Designing a nanobody against a MoaD/ThiS family protein

How does a binder cover exposed hydrophobic side chains while also satisfying the charges and backbone groups around them? That is the problem posed by this MoaD/ThiS family protein from a Syntrophomonadaceae bacterium, where valine, isoleucine, methionine and phenylalanine share a site with arginine, lysine and aspartate.

The target, possibly a single domain of the protein: MQYCDKKEKDDGMQISYRALGELKQKMNPAEGVIKTEDQLDVETLLGILGINRKDLVIMVNDHKADVGDLLRDGDRVVIIPFVVGG

The starting binder, a nanobody of 125 residues: QVQLVESGGGSVQAGGSLRLSCAASGNTSSLLIMGWFRQGPGKEREGVASILTDDGRTYYTDSVKGRFTISQDNAKNTIYLQMNSLKPEDTAMYFCAGIDINRIRSGRYDGYDYWGRGTQVTVSS

In silico complex, binder last:
């Protein structure tokens, strides 16, 4: 019997993300969806995405967020570098 | 819709100082990030300094650290660039630019949204 039924199991959490500005050229992919069954904060999301910069503005559902803020299922995260590259 | 107007450019001798201003008008509460860019003769436009309007964090490109200071006066919707110890290589057209949080929210953001017309800075040796 294959385990393929998740009716009683939580579908997990899905977080959509989009990296803007110069991050778009350095990330692959620069937008996507992160699925997890664990609790996820902004800092951990950045780590999963391989982003290890301090010069970022993070938006969650159109509001500025802090790196310690917890994410919820369906949250939309936008990652904005405020350091300009020419 | 935001308008940005630079002022304070001009000609100075090397070692001199200038202070640039960028006045924002229109729906200025939506500006999340503002910054200064410059384009010298025969060069690509490069970022100089930027500031987050709500918490005041700043960034500078390496070539201007210690000489240039970006600041803001939120009551006047204005940012400044204090340029000290100017060098001939700082000669450029200087542009003010802004990032609109609403463009980010709509998913249409792909860089700085608003740009001024620029103000010329010329530093002679």
């Amino acid at each position: 019997m294959q385990y393929c039924d998740k009716k009683e199991k939580d579908d997990g959490m899905q977080i959509s993300y989009r990296a803007l500005g110069e991050l778009k050229q350095k990330m692959n992919p620069a937008e996507g969806v992160i699925k997890t069954e664990d609790q996820l904060d902004v800092e951990t999301l950045l780590g999963i995405l391989g982003i290890n910069r301090k010069d970022l503005v993070i938006m969650v559902n159109d509001h500025k967020a802090d790196v310690g803020d917890l994410l919820r299922d369906g949250d939309r995260v936008v990652i904005i570098p405020f350091v300009v590259g020419g | 819709q935001v308008q940005l107007v630079e002022s304070g450019g001009g000609s100075v001798q090397a070692g001199g100082s200038l202070r640039l201003s960028c006045a924002a008008s229109g729906n200025t509460s939506s500006l999340l990030i503002m910054g200064w860019f410059r384009q010298g003769p025969g060069k690509e436009r490069e970022g100089v300094a930027s500031i987050l309007t709500d918490d005041g964090r700043t960034y500078y490109t390496d070539s201007v650290k210690g000489r240039f200071t970006i600041s803001q006066d939120n009551a006047k919707n204005t940012i400044y660039l204090q340029m000290n110890s100017l060098k001939p290589e700082d000669t450029a057209m200087y542009f003010c630019a802004g990032i609109d949080i609403n463009r980010i929210r709509s998913g249409r953001y792909d860089g700085y949204d608003y740009w001024g017309r620029g103000t010329q800075v010329t530093v002679s040796s």

All structures here are predicted, and every effect on binding is a computational judgment of the modelled interface, not a measurement. Numbering runs sequentially along each chain, without an antibody scheme. Mutations are always in the binder, and each variant is made from and compared with the running best, initially the starting design.

1. Problem: What does I101L, an exchange of isomers in CDR3, do? Solution: It is predicted to be tolerated. Leucine rests against target M59 just as isoleucine does, so this contact seems indifferent to where the side chain branches. The starting design remains the running best.

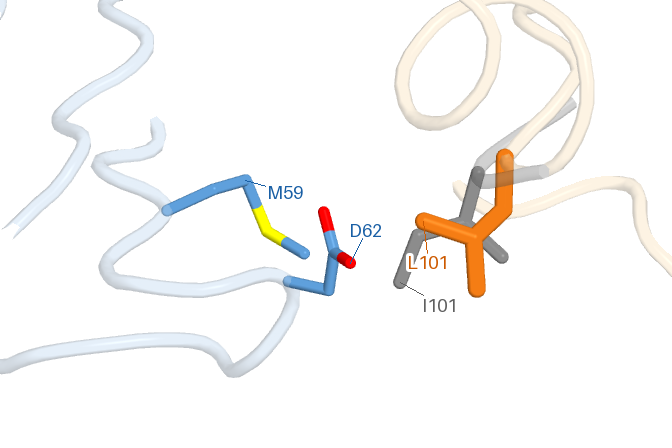
I101L near target M59 and D62, with the old side chain in gray, the new one in orange and target residues in blue. Dashes in these pictures mark polar contacts in a single prediction; the discussion ignores those that don't recur across predictions.

2. Problem: How does Y109W, a larger aromatic in CDR3, fare? Solution: It ranks about level and is not kept. Tyrosine lies against target L20, and tryptophan extends that contact to G21. There appears to be room for the larger ring, but little reward for filling it.

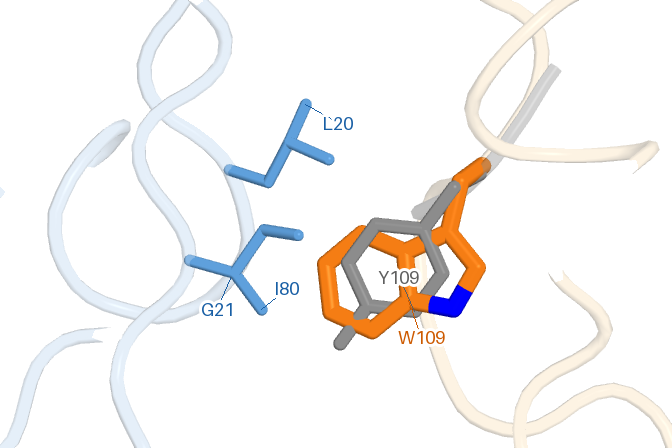
Y109W with target L20, G21 and I80.

3. Problem: What follows when G107D adds an acid to CDR3? Solution: Computed binding hardly moves. The glycine backbone hydrogen-bonds to target R18, whereas the aspartate only grazes it. Binder I104 picks up a backbone hydrogen bond to R18, and binder R105 forms a salt bridge with target D62, so losses and gains may cancel. G107 stays.

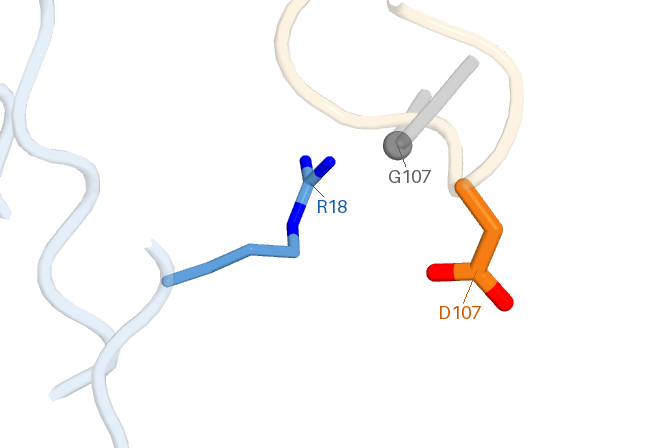
G107D beside target R18.

4. Problem: What is the effect of T58M in CDR2? Solution: The calculation has no clear preference, and T58 stays. Threonine only brushes target F82, and methionine finds no lasting partner. The salt bridge from binder D110 to target K24 also disappears without an evident cost.

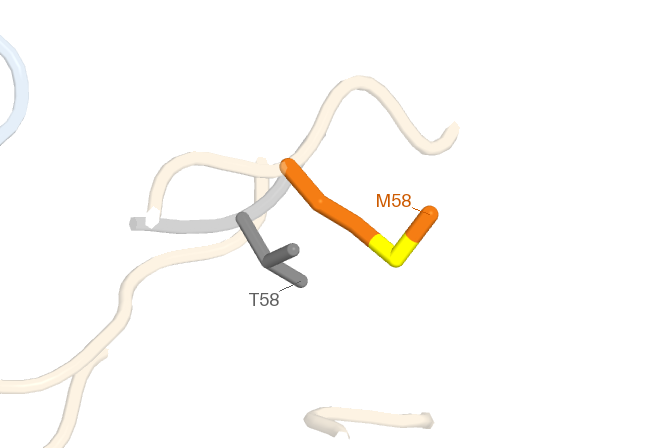
T58M, with no target residue close enough to draw.

5. Problem: How does CDR2 respond to L52P? Solution: The mutation is predicted to be advantageous and becomes the running best. Proline keeps leucine's packing against target V57 and F82, while its neighbors rearrange. Binder R57 no longer sits beside the like charge of target K64 and now hydrogen-bonds to the backbone of target K54 and L56. Binder I104 gains contact with target M59, although binder D54 loses its salt bridge to K64. Proline restricts the backbone, and may favor a loop shape that places the arginine well.

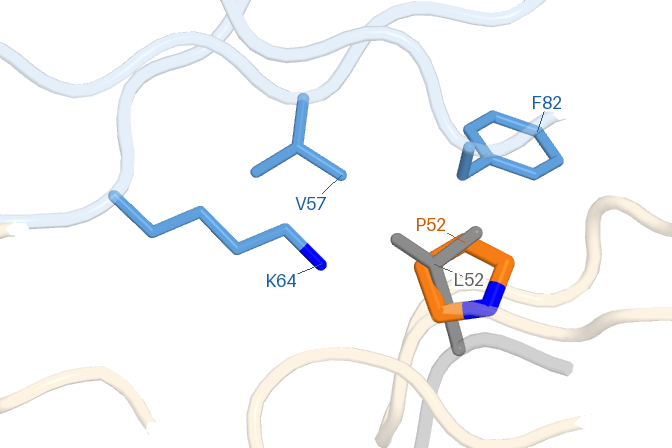
L52P with target V57, K64 and F82.

6. Problem: What happens with R57I, which trades a CDR2 charge for hydrocarbon? Solution: The variant ranks far lower and is discarded. Arginine both lies against target F82 and bonds to the backbone of target K54 and L56. With isoleucine, no reliable binding arrangement emerges, so there are no new contacts to inspect. A short nonpolar side chain cannot donate those hydrogen bonds, which plausibly explains the drop.

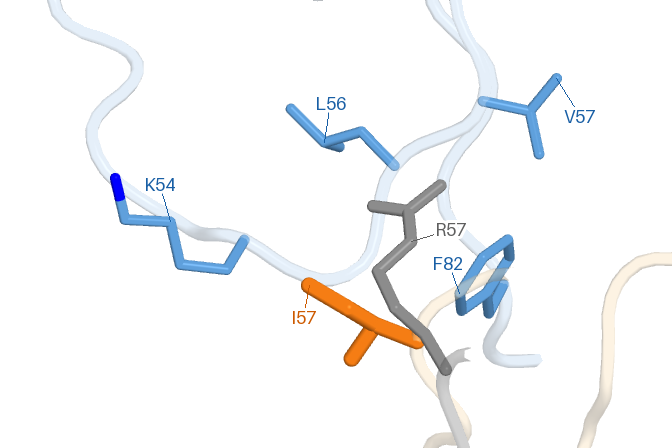
R57I with target K54, L56, V57 and F82.

7. Problem: What comes of I101Y, an aromatic ring in CDR3? Solution: Computed binding goes up, making this the running best. Isoleucine packs only against target M59, while tyrosine also reaches I80 and D62 and hydrogen-bonds to the latter. Nearby, binder R105 exchanges its hydrogen bond to the D62 backbone for a salt bridge. Binder L32 takes over from I104 against target M59, and binder D110 replaces Y109 against target L20. A ring with a polar tip seems well suited to a spot where hydrophobic surface meets an acid.

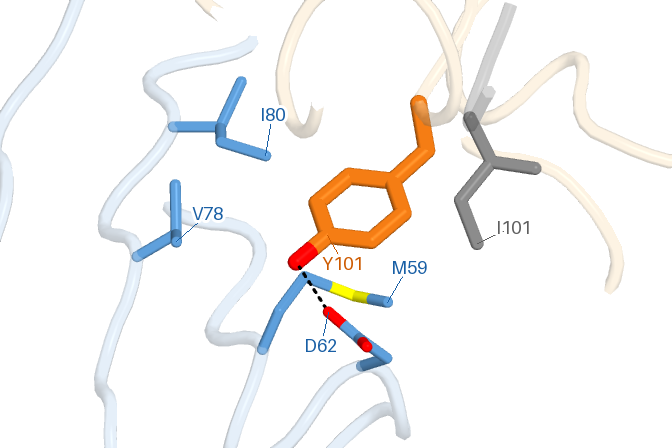
I101Y with target M59, D62, V78 and I80.

8. Problem: How does Y59F/I104T, spanning CDR2 and CDR3, compare? Solution: The pair is disfavored by the calculation, and neither mutation is kept. Binder Y59 covers target F82, V83 and V84, whereas phenylalanine meets F82 and the target's D55. Threonine at 104 preserves the backbone hydrogen bond to target R18 and the contact with L20, but loses I80. Both positions give up hydrophobic contact, and the blame cannot be assigned to either alone.

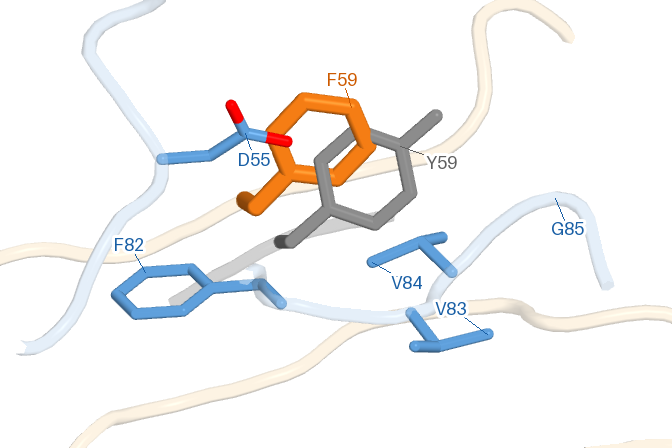
Y59F, from the Y59F/I104T variant, with target D55, F82, V83, V84 and G85.

9. Problem: What does T58L do in CDR2? Solution: It is expected to hurt and is dropped. Threonine has only a glancing contact with target F82, and leucine has no stable one. Methionine was equally detached yet tolerated in an earlier background, so the contacts do not explain this result.

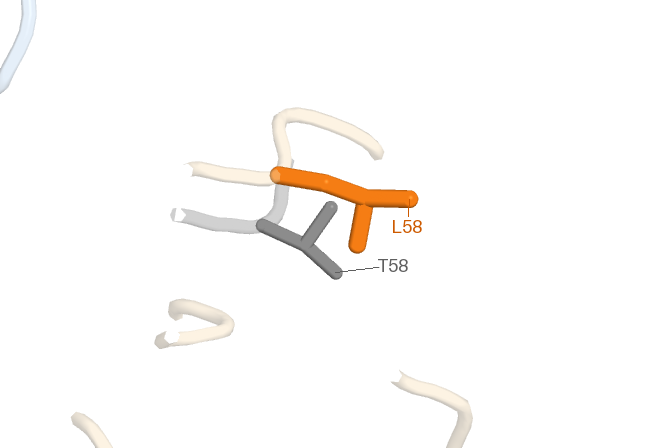
T58L, with no target residue near enough to appear.

10. Problem: How does the polar substitution L32Q in CDR1 rank? Solution: It ranks lower, so L32 stays. Leucine touches both V57 and M59 of the target, while glutamine retains only M59. An amide is probably a poor match for this nonpolar patch, since it gives up water without gaining a hydrogen bond to the target.

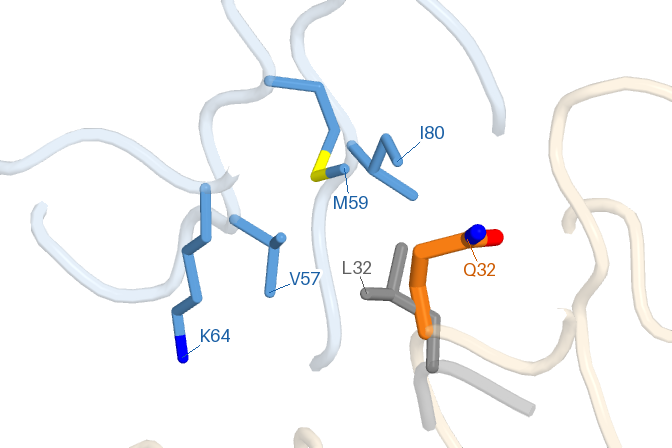
L32Q with target V57, M59, K64 and I80.

11. Problem: What is the result of Y101L in the present CDR3? Solution: Computed binding goes down, and tyrosine is retained. Leucine keeps target M59 but loses I80 and D62, hydrogen bond included. A new contact between binder D55 and target K64 does not make up the difference. This agrees with variants 1 and 7: either aliphatic residue reaches M59, and tyrosine's advantage probably lies in what else it reaches.

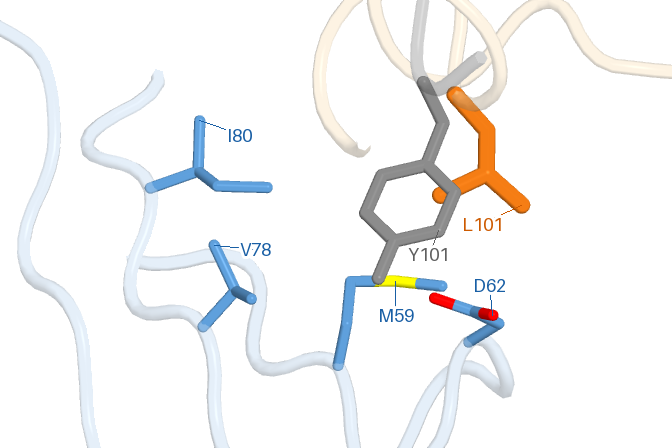
Y101L with target M59, D62, V78 and I80.

12. Problem: What does the acidic substitution I104E bring to CDR3? Solution: It is predicted to be damaging and is set aside. Glutamate lies against target R18 and forms a salt bridge with it, but isoleucine's backbone hydrogen bond to R18 and its packing on target L20 and I80 are gone. Binder Y101 also loses I80, binder D110 loses L20, and binder R105 loses its salt bridge to target D62. The new charge pair seems a poor trade for a well-seated loop.

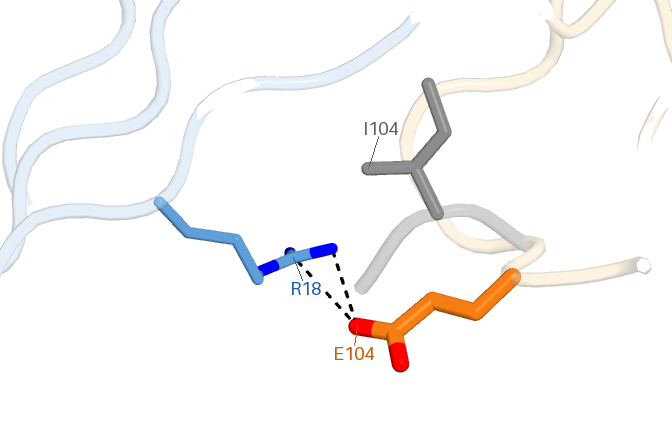
I104E beside target R18, with the old binder laid onto the new pose.

13. Problem: How does Y59L, aromatic to aliphatic in CDR2, fare? Solution: The calculation disfavors it, and it is not adopted. Leucine touches the same target residues as tyrosine, F82, V83 and V84, though binder framework residue F37 loses V84. The contacts offer little explanation, but hydrophobic contact alone may not be all this position needs.

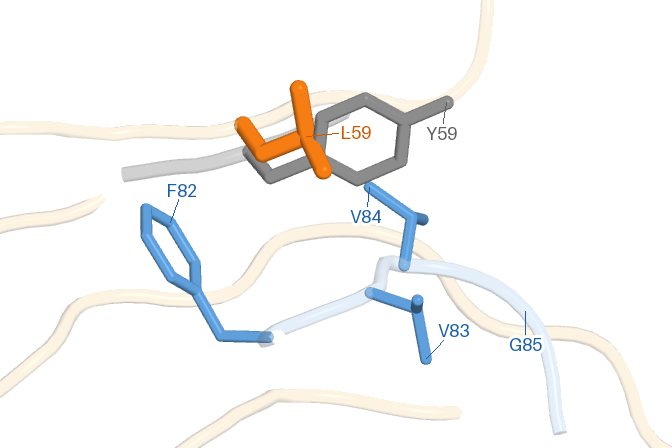
Y59L with target F82, V83, V84 and G85.

14. Problem: What is the combined effect of L32Y/Y109Q in CDR1 and CDR3? Solution: The variant ranks lower, and the running best stands. Tyrosine at 32 keeps target M59 but exchanges V57 for K64. Binder D55 loses its salt bridge to K64, while binder I33 gains target I80. Position 109 only skims target R18 before and after. The loss of V57 recalls L32Q, although the two mutations cannot be separated here.

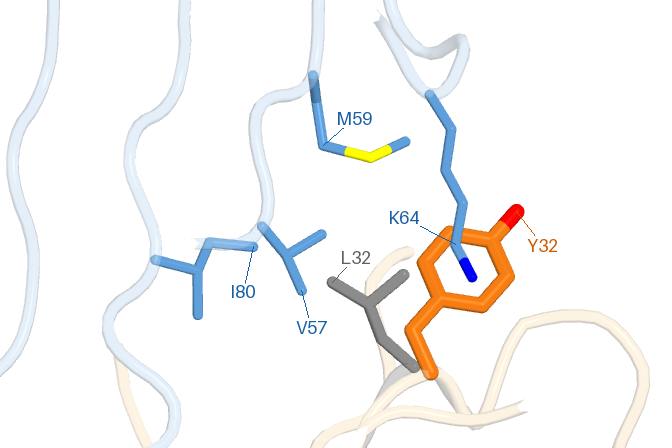
L32Y, from the L32Y/Y109Q variant, with target V57, M59, K64 and I80.

15. Problem: What happens when R105Y removes a positive charge from CDR3? Solution: It is expected to hurt, so R105 remains. The salt bridge to target D62 gives way to packing and a neutral hydrogen bond. Meanwhile binder Y101 loses its hold on both D62 and target I80. The two tyrosines may compete for the acid, whereas arginine and tyrosine can share it.

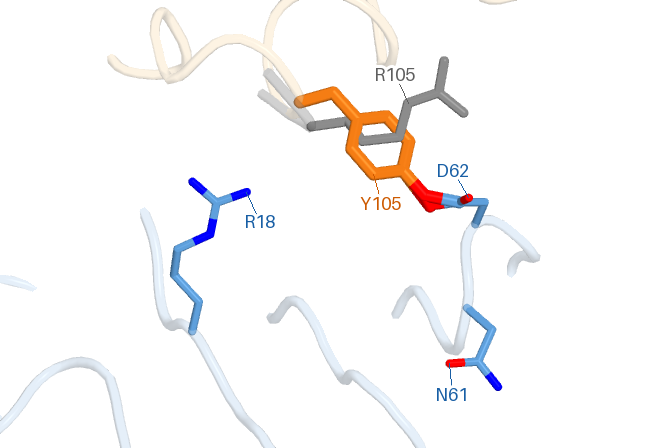
R105Y with target R18, N61 and D62.

16. Problem: How does Y59D/D110S, adding an acid to CDR2 and removing one from CDR3, compare? Solution: The pair is favored by the calculation and becomes the running best. Aspartate at 59 keeps target F82 and V83 and replaces packing on V84 with a hydrogen bond to its backbone. Serine at 110 has no lasting contact, giving up packing on target L20, a backbone-to-backbone bond with G21 and the salt bridge to K24. Binder F37 also loses V84, and binder Y101 loses target I80. The new hydrogen bond is a plausible source of the gain, but this variant alone cannot establish that.

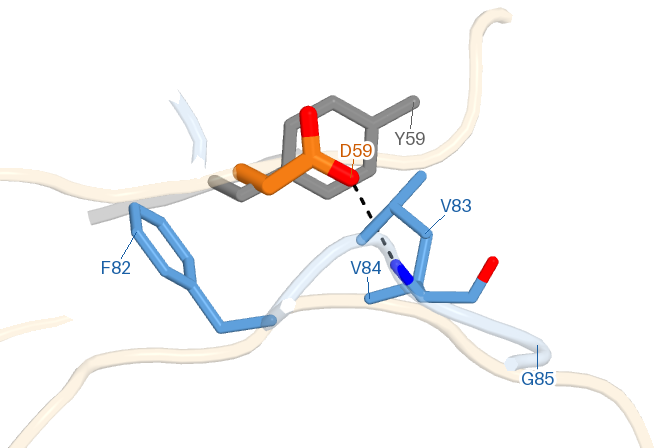
Y59D, from the Y59D/D110S variant, with target F82, V83, V84 and G85.

17. Problem: What does trimming a CDR2 side chain with T53A do? Solution: Computed binding falls sharply, and T53 stays. Threonine hydrogen-bonds to target K64 through its backbone, and the alanine variant yields no trustworthy placement on the target. Alanine has the same backbone groups, so that contact does not explain the loss. The threonine side chain may help hold the loop in shape.

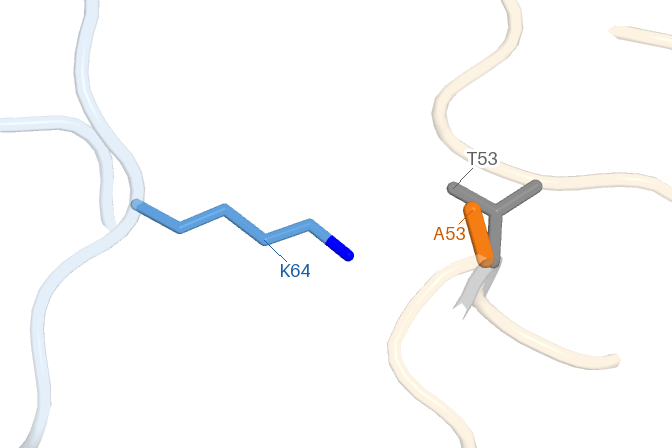
T53A beside target K64, with the variant laid onto the earlier design's pose.

18. Problem: What is the effect of S110D, restoring the original CDR3 residue? Solution: It is predicted to make little difference, and S110 stays. Unlike the detached serine, aspartate regains target L20 and the salt bridge to K24. Binder D59 also adds packing on target V84 and a hydrogen bond to the G85 backbone. Since either residue serves at 110, the gain in variant 16 most likely comes from Y59D.

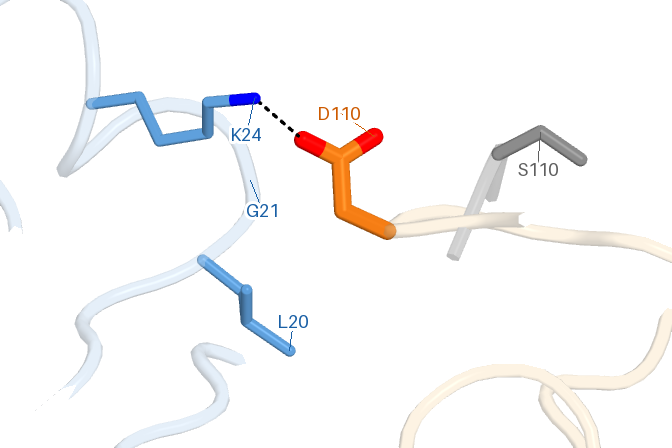
S110D with target L20, G21 and K24.

The best design overall is variant 16, which carries L52P/Y59D/I101Y/D110S. It ranks far higher than the starting design, and its interface is predicted with confidence.

Its sequence: QVQLVESGGGSVQAGGSLRLSCAASGNTSSLLIMGWFRQGPGKEREGVASIPTDDGRTDYTDSVKGRFTISQDNAKNTIYLQMNSLKPEDTAMYFCAGIDYNRIRSGRYSGYDYWGRGTQVTVSS

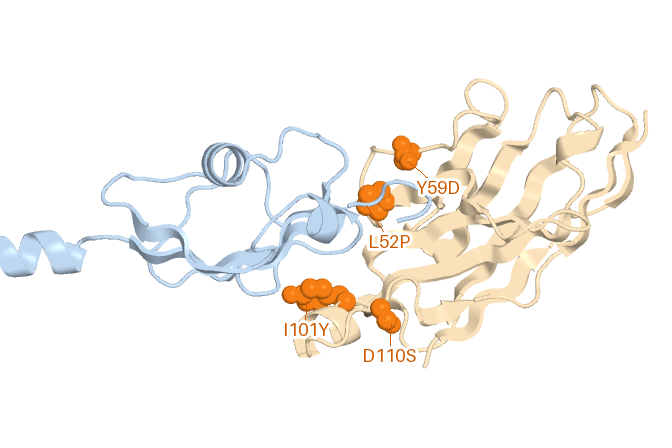
The final complex, with the target in pale blue, the binder in pale orange and side chains that differ from the start as orange spheres.

For this target, the predictions favor a hydrophobic center with well-placed polar groups around it. Binder L32, I33, P52 and I104 together cover target V57, I80, F82 and L20, with proline preferred to leucine at 52. Binder Y101 supplies a ring for target M59 and a hydroxyl for D62, an acid best partnered by arginine at binder position 105. The target's exposed backbone calls for polar side chains: binder R57 for K54 and L56, S50 for F82, and D59 for V84. Threonine is strongly preferred to alanine at binder position 53, perhaps for loop shape.

The calculations argue against glutamine at binder position 32, glutamate at 104, a second tyrosine at 105, and leucine at 58, 59 or 101. They argue most strongly against losing R57 or T53. Extra bulk at 109 and a salt bridge from 110 to target K24 bring no clear predicted benefit, so a new contact is best judged by what it displaces and how well its chemistry fits.